# Editing a minibinder against a DUF3105 loop

A leucine stood out from a histidine-leucine-leucine-glycine stretch of loop, offering a greasy side chain beside backbone groups available for hydrogen bonding. It belonged to the target, a DUF3105 domain-containing protein from Nitriliruptoria, and the sequence used may represent only one domain. The binder had 73 residues. All structures were modelled, and every effect on binding was computed rather than measured.

Target sequence: MVAIALVALLAGCSTGEGDVGTPTATARCAEPELPPIQFGSHLLGDTEPPVPYSSSPPTSGWHSSGAIPIGVGELSGPQQVSVLESGAVVITHGRLAATESTDLAALANGRFDGRIAVTPYERLTDGEVVLAGWGVLQRCDGVDVGAVETFVAAYAAEAPTVPGLDDVPRTEGVGDAP

Starting binder: PKFKAVELENGNYMAEIYDSDGELVAPNDEADREDGTYFFEEEFFDSDDDEWKNALIIYNAETDILSAIDLDR

Backbone model:
Amino acid sequence: MVAIALVALLAGCSTGEGDVGTPTATARCAEPELPPIQFGSHLLGDTEPPVPYSSSPPTSGWHSSGAIPIGVGELSGPQQVSVLESGAVVITHGRLAATESTDLAALANGRFDGRIAVTPYERLTDGEVVLAGWGVLQRCDGVDVGAVETFVAAYAAEAPTVPGLDDVPRTEGVGDAP
Amino acid sequence: PKFKAVELENGNYMAEIYDSDGELVAPNDEADREDGTYFFEEEFFDSDDDEWKNALIIYNAETDILSAIDLDR
Repeated sequence: MVAIALVALLAGCSTGEGDVGTPTATARCAEPELPPIQFGSHLLGDTEPPVPYSSSPPTSGWHSSGAIPIGVGELSGPQQVSVLESGAVVITHGRLAATESTDLAALANGRFDGRIAVTPYERLTDGEVVLAGWGVLQRCDGVDVGAVETFVAAYAAEAPTVPGLDDVPRTEGVGDAP
Repeated sequence: PKFKAVELENGNYMAEIYDSDGELVAPNDEADREDGTYFFEEEFFDSDDDEWKNALIIYNAETDILSAIDLDR
């Protein structure tokens, strides 16, 4: 059999796949967005940012002090930004089906333990999911495990610092870095 | 809660909290910006660490937004 599929794959592979680790639009997820980098310092207590974030959910800016674990649990906007500053990814979501919640928890507590935080976000509609890194976000209409894996592989640090305690200077978005 | 910046006798400011019934604290008519934003340095109790921190307090009287920025970090 003359690997005719190999000829077709050669043409398809070179044109459509580019960088394996670079997130792009999928059936469930839009092309990633790059909100402007907003610089901010540590907010005390439950106080609010003095100016609106450049995106909702936030991807940079004013952030919480005090140690914040990276995992599944409700986070305020400033707490989400502290997690992003540490180098981790934040996944925000509206109301999800039980299987979708289980899939996100499995990623956050398993393969990507310490690299993904998962939080409800009241501004999202039912089924909405947003993947966030420092200076980048990708909006989805549900849980797309493959899109999450690609996003984390591209944008999450291998070993995030402790959110809220350890500052990492972040002058560029992770979507801007070569 | 609603806050309004209050100038102290030593020249610093603090924010006062209004309850749901709207008690108006003695006004400080020295807004730092046209939008009614006040900012001053003061100690702020950080409930996360159970300690007082040096903070820049920013209060916007038009939006009722309070920010406490940690000056020690």

In the starting model, binder strand 7 ran alongside the target loop, with L66, A68 and D70 making backbone hydrogen bonds to target E48, L44 and H42, respectively. Binder F44, D46 and K53 gathered around target L44. Each mutant was compared with the parent sequence, meaning the best design up to that point.

## The leucine contact and strand 7

The first mutant combined P27R and K53Y and ranked higher than the start. Binder position 27 had no lasting target contact in either form. On strand 6, Y53 lay against target L44 as the lysine had, and an aromatic ring plausibly covered a leucine better than a flexible, charged chain. Binder R73 also left target H42 and G164 and hydrogen-bonded to target S65, so the gain could not be assigned to one change. Both edits entered the parent sequence.

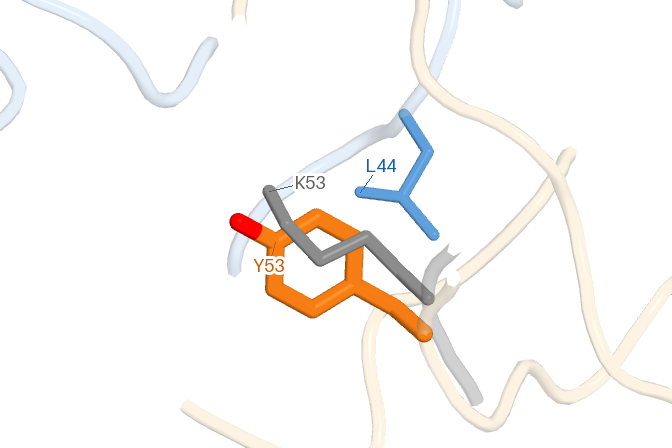
K53Y beside target L44, with the old side chain in gray, the new one in orange and target residues in blue. Throughout, dashed lines are the polar contacts of just the one model drawn; the discussion ignores those that don't recur across predictions.

With S67Y, D70Y and R73N, the design ranked far lower and had no reliable placement on the target. In the parent sequence, binder S67 had hydrogen-bonded to the backbone of target E48 and rested against P50, while binder D70 lay against target H42 and L44. Two bulky rings may have crowded the paired strand, and asparagine may have been too short to reach target S65.

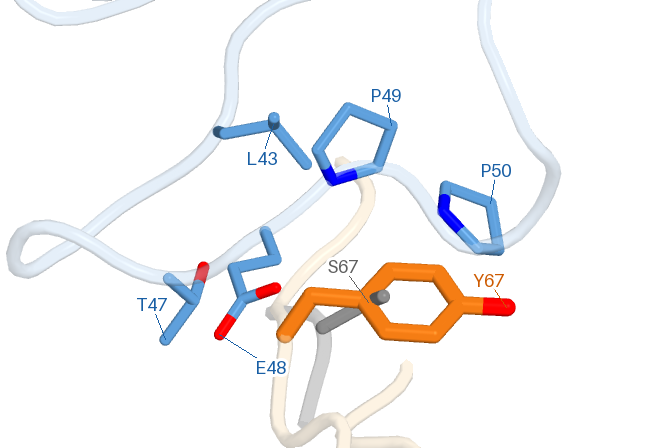
S67Y, overlaid on the earlier design's pose, with target L43, T47, E48, P49 and P50.

D35G with D48E left the ranking about where it was. Both lay in binder loops. Position 35 had no regular contact before or after, and D48 had only grazed target S65, a touch that the glutamate did not maintain. Little was at stake at the interface, and the parent sequence stayed.

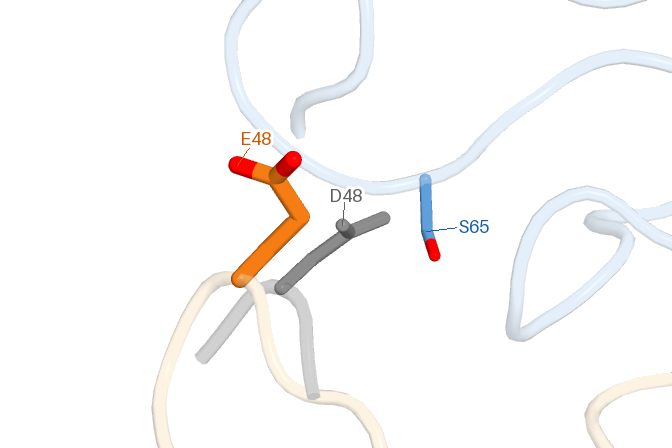
D48E near target S65.

The pair L66K and S67I ranked far lower, and the binder's position became uncertain. Binder L66 had leaned on target T47 while pairing its backbone with E48. Lysine brought a charge to that contact, and isoleucine replaced the neighbouring serine's hydroxyl with a branched hydrocarbon. Either could have unsettled this end of the strand.

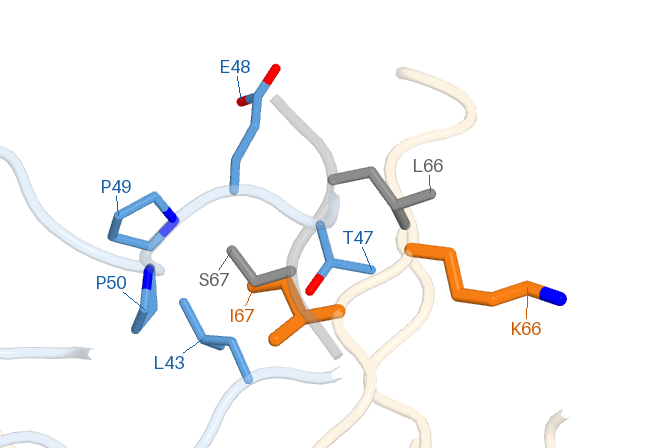
S67I and L66K with target L43, T47, E48, P49 and P50.

## The termini and the histidine contact

A mutant carrying P1V and R73L ranked lower. Binder P1 had rested against target D46, whereas valine only brushed target T47. At the other terminus, leucine could not make the arginine's hydrogen bond to target S65 and merely skimmed S41, H42 and D167. A hydrocarbon seemed a poor match for these polar neighbours, although the loss at position 1 may also have mattered.

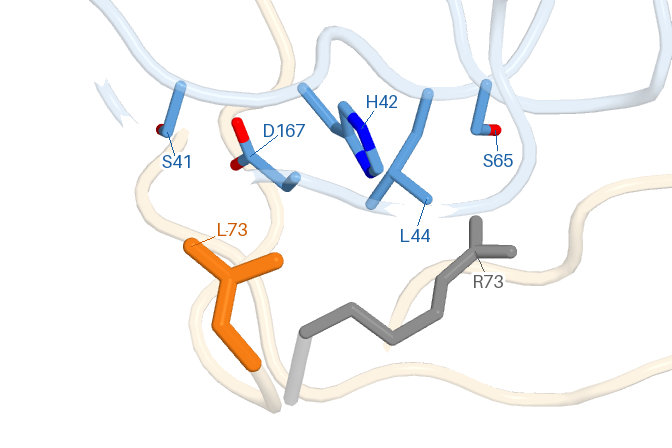
R73L among target S41, H42, L44, S65 and D167.

I65F together with D70S also ranked lower. Binder F65 settled against target E48 and P50, where isoleucine had made only glancing contact with E48 and P49. Binder S70 kept the backbone bond to target H42 and the contact with L44, and added a hydrogen bond to S41, but no longer nestled against the histidine. Elsewhere, binder D46 bonded to target S65 and binder I69 reached target P50. The added contacts did not explain the decline, though the reduced contact with H42 might have.

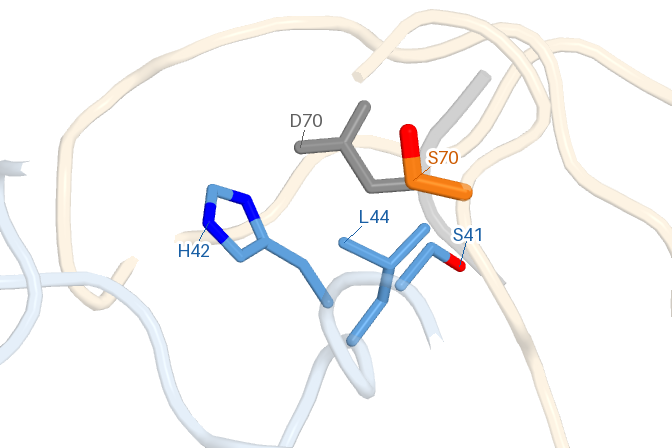
D70S with target S41, H42 and L44.

## The sheet face and positions away from the site

Combining F44A and A55N gave a mutant that ranked far lower, with no dependable bound arrangement. Binder F44, on strand 5, had covered target L44, and binder A55 had been just within reach of it. Removing the ring while adding a polar amide nearby probably left the leucine without a good hydrophobic partner.

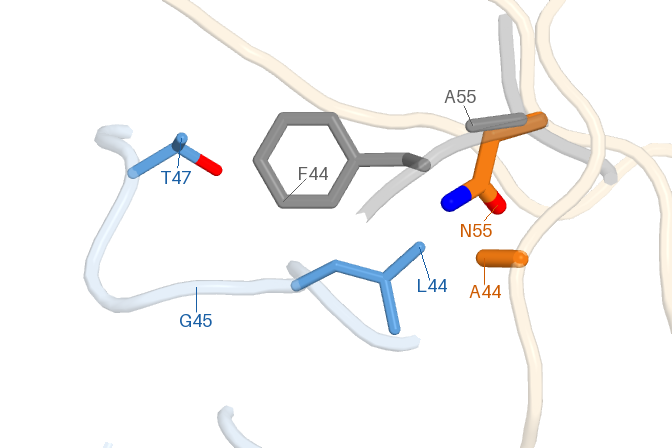
F44A and A55N, superimposed on the earlier design's pose, with target L44, G45 and T47.

The triple mutant N12K, E23N and V25L ranked higher. None of these binder positions held a sustained target contact before or after. Binder F44 did regain a contact with target T47 that had been present in the starting model. The edits made the binder less negative, which might suit an acidic target, or they may have subtly adjusted the sheet, but the contacts did not establish a cause. All three were carried into the parent sequence.

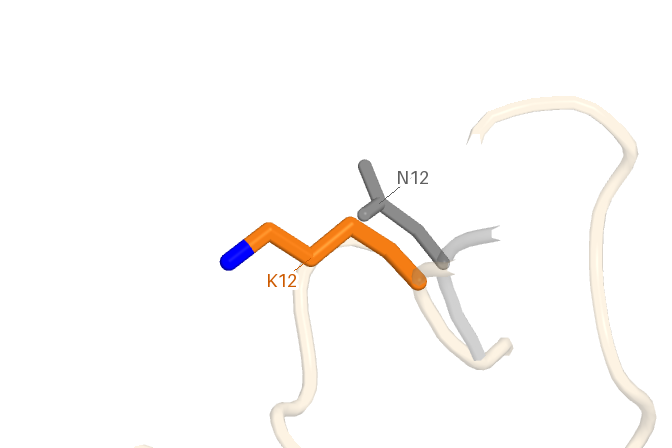
N12K on the binder, with no target residue close enough to be drawn.

D46E, Y53L and R73K together ranked far lower. Binder E46 lost the aspartate's faint contacts with target L44, G45 and S65, and binder L53 scarcely reached the leucine that tyrosine had covered. Binder K73 only brushed target S41, H42 and D167 and made no bond to S65, despite keeping the positive charge. The unedited binder F44 also came away from target L44 and T47, suggesting that the hydrophobic cluster had loosened as a whole.

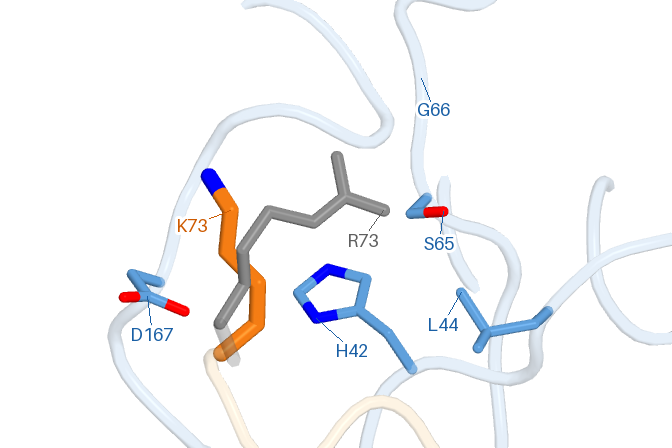
R73K with target H42, L44, S65, G66 and D167.

## The middle of strand 7

The mutant with S67L and I69D ranked far lower and could not be placed with confidence. Leucine had no hydroxyl to offer the backbone of target E48. Binder I69 had lain against target W62, and aspartate put a charge where a hydrocarbon had met the indole ring. Both edits looked chemically unfavorable, and their effects could not be separated.

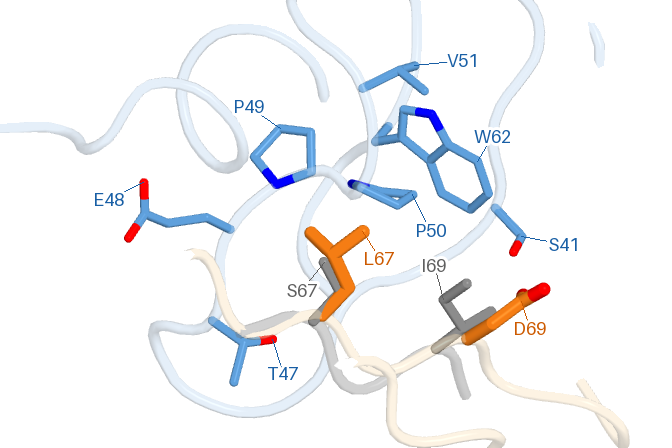
S67L and I69D, overlaid on the earlier design's pose, with target S41, T47, E48, P49, P50, V51 and W62.

For D48S, A68N and I69L, the ranking fell a long way, again without a trustworthy pose. Binder D48 had had no consistent target contact. Binder A68, however, had tucked its methyl against target L44 and T47 while its backbone hydrogen-bonded to both. A larger, polar side chain may have fitted poorly there, and leucine's different branching may have altered the fit of binder position 69 against target W62.

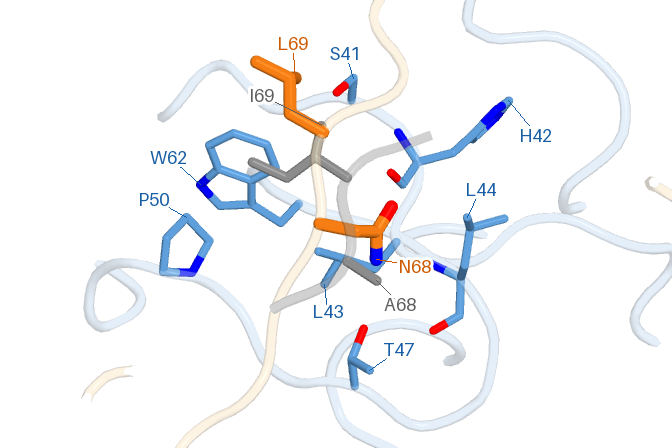
A68N and I69L, superimposed on the earlier design's pose, with target S41, H42, L43, L44, T47, P50 and W62.

S67N paired with I69F ranked far lower too, leaving the binding geometry unresolved. Asparagine could still donate a hydrogen bond, but it may have been too large for the serine's place beside target E48 and P50. Phenylalanine likewise added bulk next to target W62. Keeping one position polar and the other hydrophobic was not enough, which suggested that shape mattered as well.

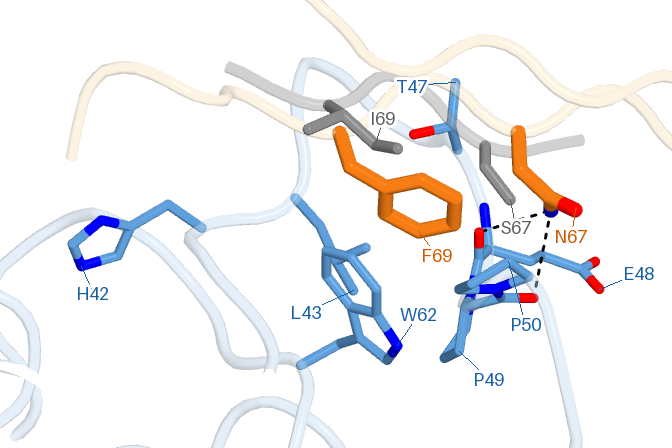
I69F and S67N with target H42, L43, T47, E48, P49, P50 and W62.

## Around the target's histidine, leucine and threonine

With F44W, D48E and D70S, the design ranked far lower. The pose shifted, although binder W44 still met target L44 and T47, and binder E48 just reached target G66. As before, binder S70 gained a bond to target S41 and lost the close fit against H42. Binder D46 bonded to target S65 in place of R73, and binder I69 picked up target P50. Since D48E had appeared in a neutral mutant, the larger ring and the serine were the likelier causes.

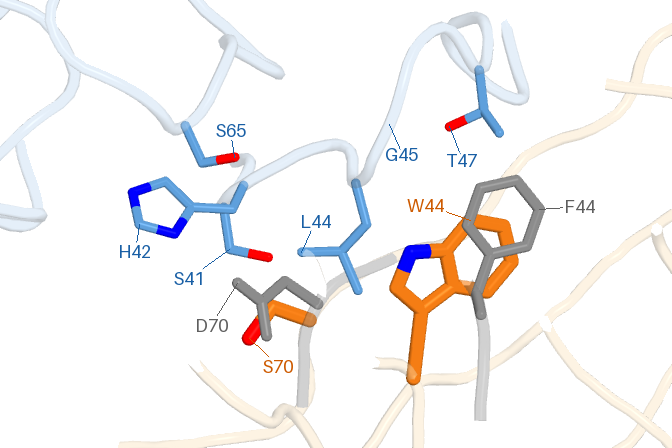
D70S and F44W with target S41, H42, L44, G45, T47 and S65.

I69T and R73I produced a mutant that ranked lower. The smaller, more polar binder T69 contacted target S41 instead of W62, and binder I73 gave up the bond to target S65 for a slight touch on H42. The effects seemed to spread along the strand, as binder S67 lost its bond to target E48 and binder D70 drew back from the histidine ring. Binder D48 also came close to target D46, a potentially repulsive pairing.

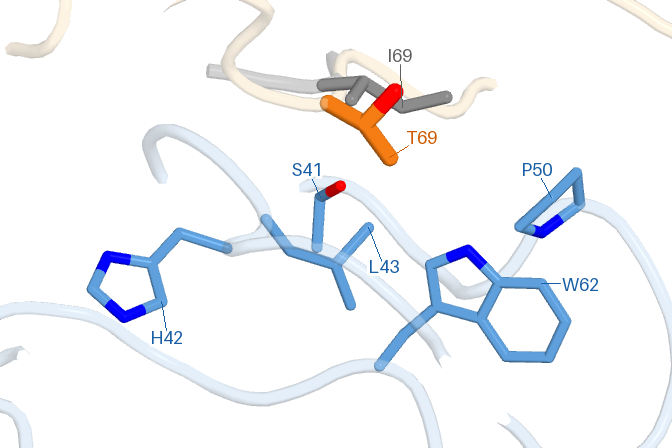
I69T with target S41, H42, L43, P50 and W62.

The combination of P1Q and F44L ranked far lower and yielded no convincing pose. Binder P1 had been only marginally in touch with target D46 and T47, whereas binder F44 had spanned target L44 and T47. Leucine kept the hydrophobic character but lacked the broad, flat ring, making it the more plausible cause, though it was not tested alone.

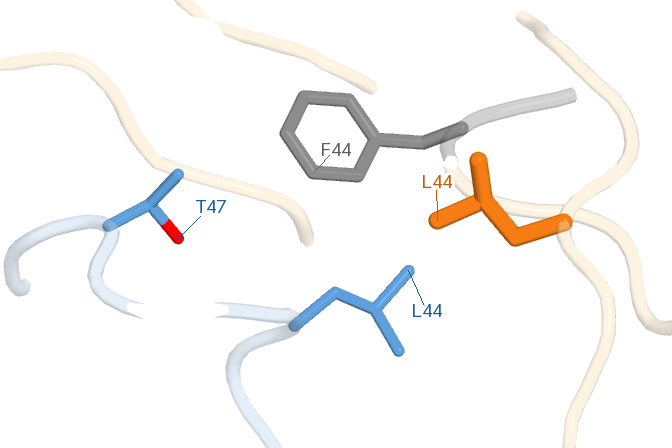
F44L, overlaid on the earlier design's pose, with target L44 and T47.

D46L with A68F ranked far lower. Binder L46 remained at the fringe of target L44 and G45, and binder F68 kept the alanine's contacts and backbone bonds with target L44 and T47. Its neighbours fared worse. Binder F44 and L66 both lost target T47, and L66 lost its backbone bond to target E48, although binder I58 gained a contact with target P50. The large ring probably wedged that end of the strand away from the loop.

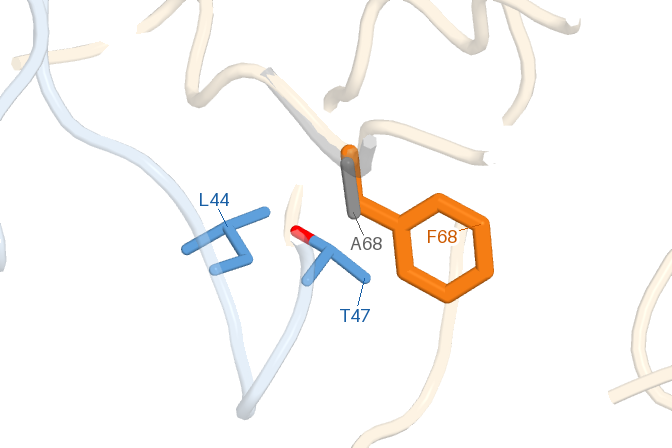
A68F against target L44 and T47.

## What the predictions favor at this site

The best design carried N12K, E23N, V25L, P27R and K53Y. It ranked far higher than the start, and its predicted interface was confident.

Final binder: PKFKAVELENGKYMAEIYDSDGNLLARNDEADREDGTYFFEEEFFDSDDDEWYNALIIYNAETDILSAIDLDR

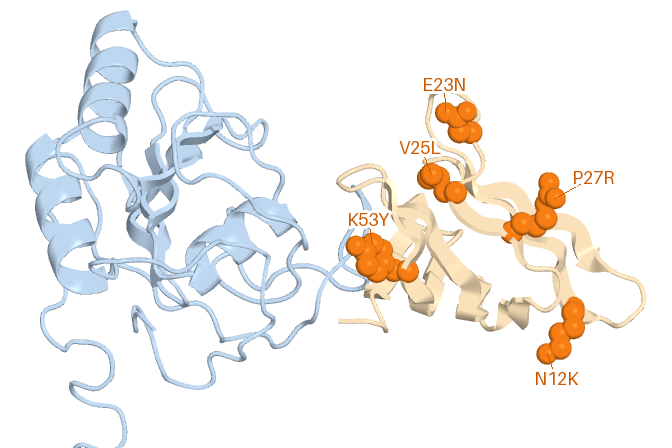
The whole final complex, with the target in pale blue, the binder in pale orange and side chains that differ from the start as orange spheres.

Because every mutant combined edits, the preferences at single positions remained inferences. The predictions favored a binder strand paired with the backbone of target H42, L44 and E48 through D70, A68 and L66. Along that strand, they favored leucine at 66 against target T47, a small hydroxyl-bearing serine at 67 beside target E48 and P50, and a compact alanine at 68. Isoleucine at 69 suited target W62, and aspartate at 70 suited target H42.

Off the strand, the models favored aromatic cover for target L44 from binder F44 and Y53, with a long, polar arginine at 73 reaching target S65. The changes to avoid were extra bulk at binder positions 67 and 68, charge or polarity at the hydrophobic contacts, a smaller or larger side chain at 44, and trading the fit against target H42 for new contacts nearby.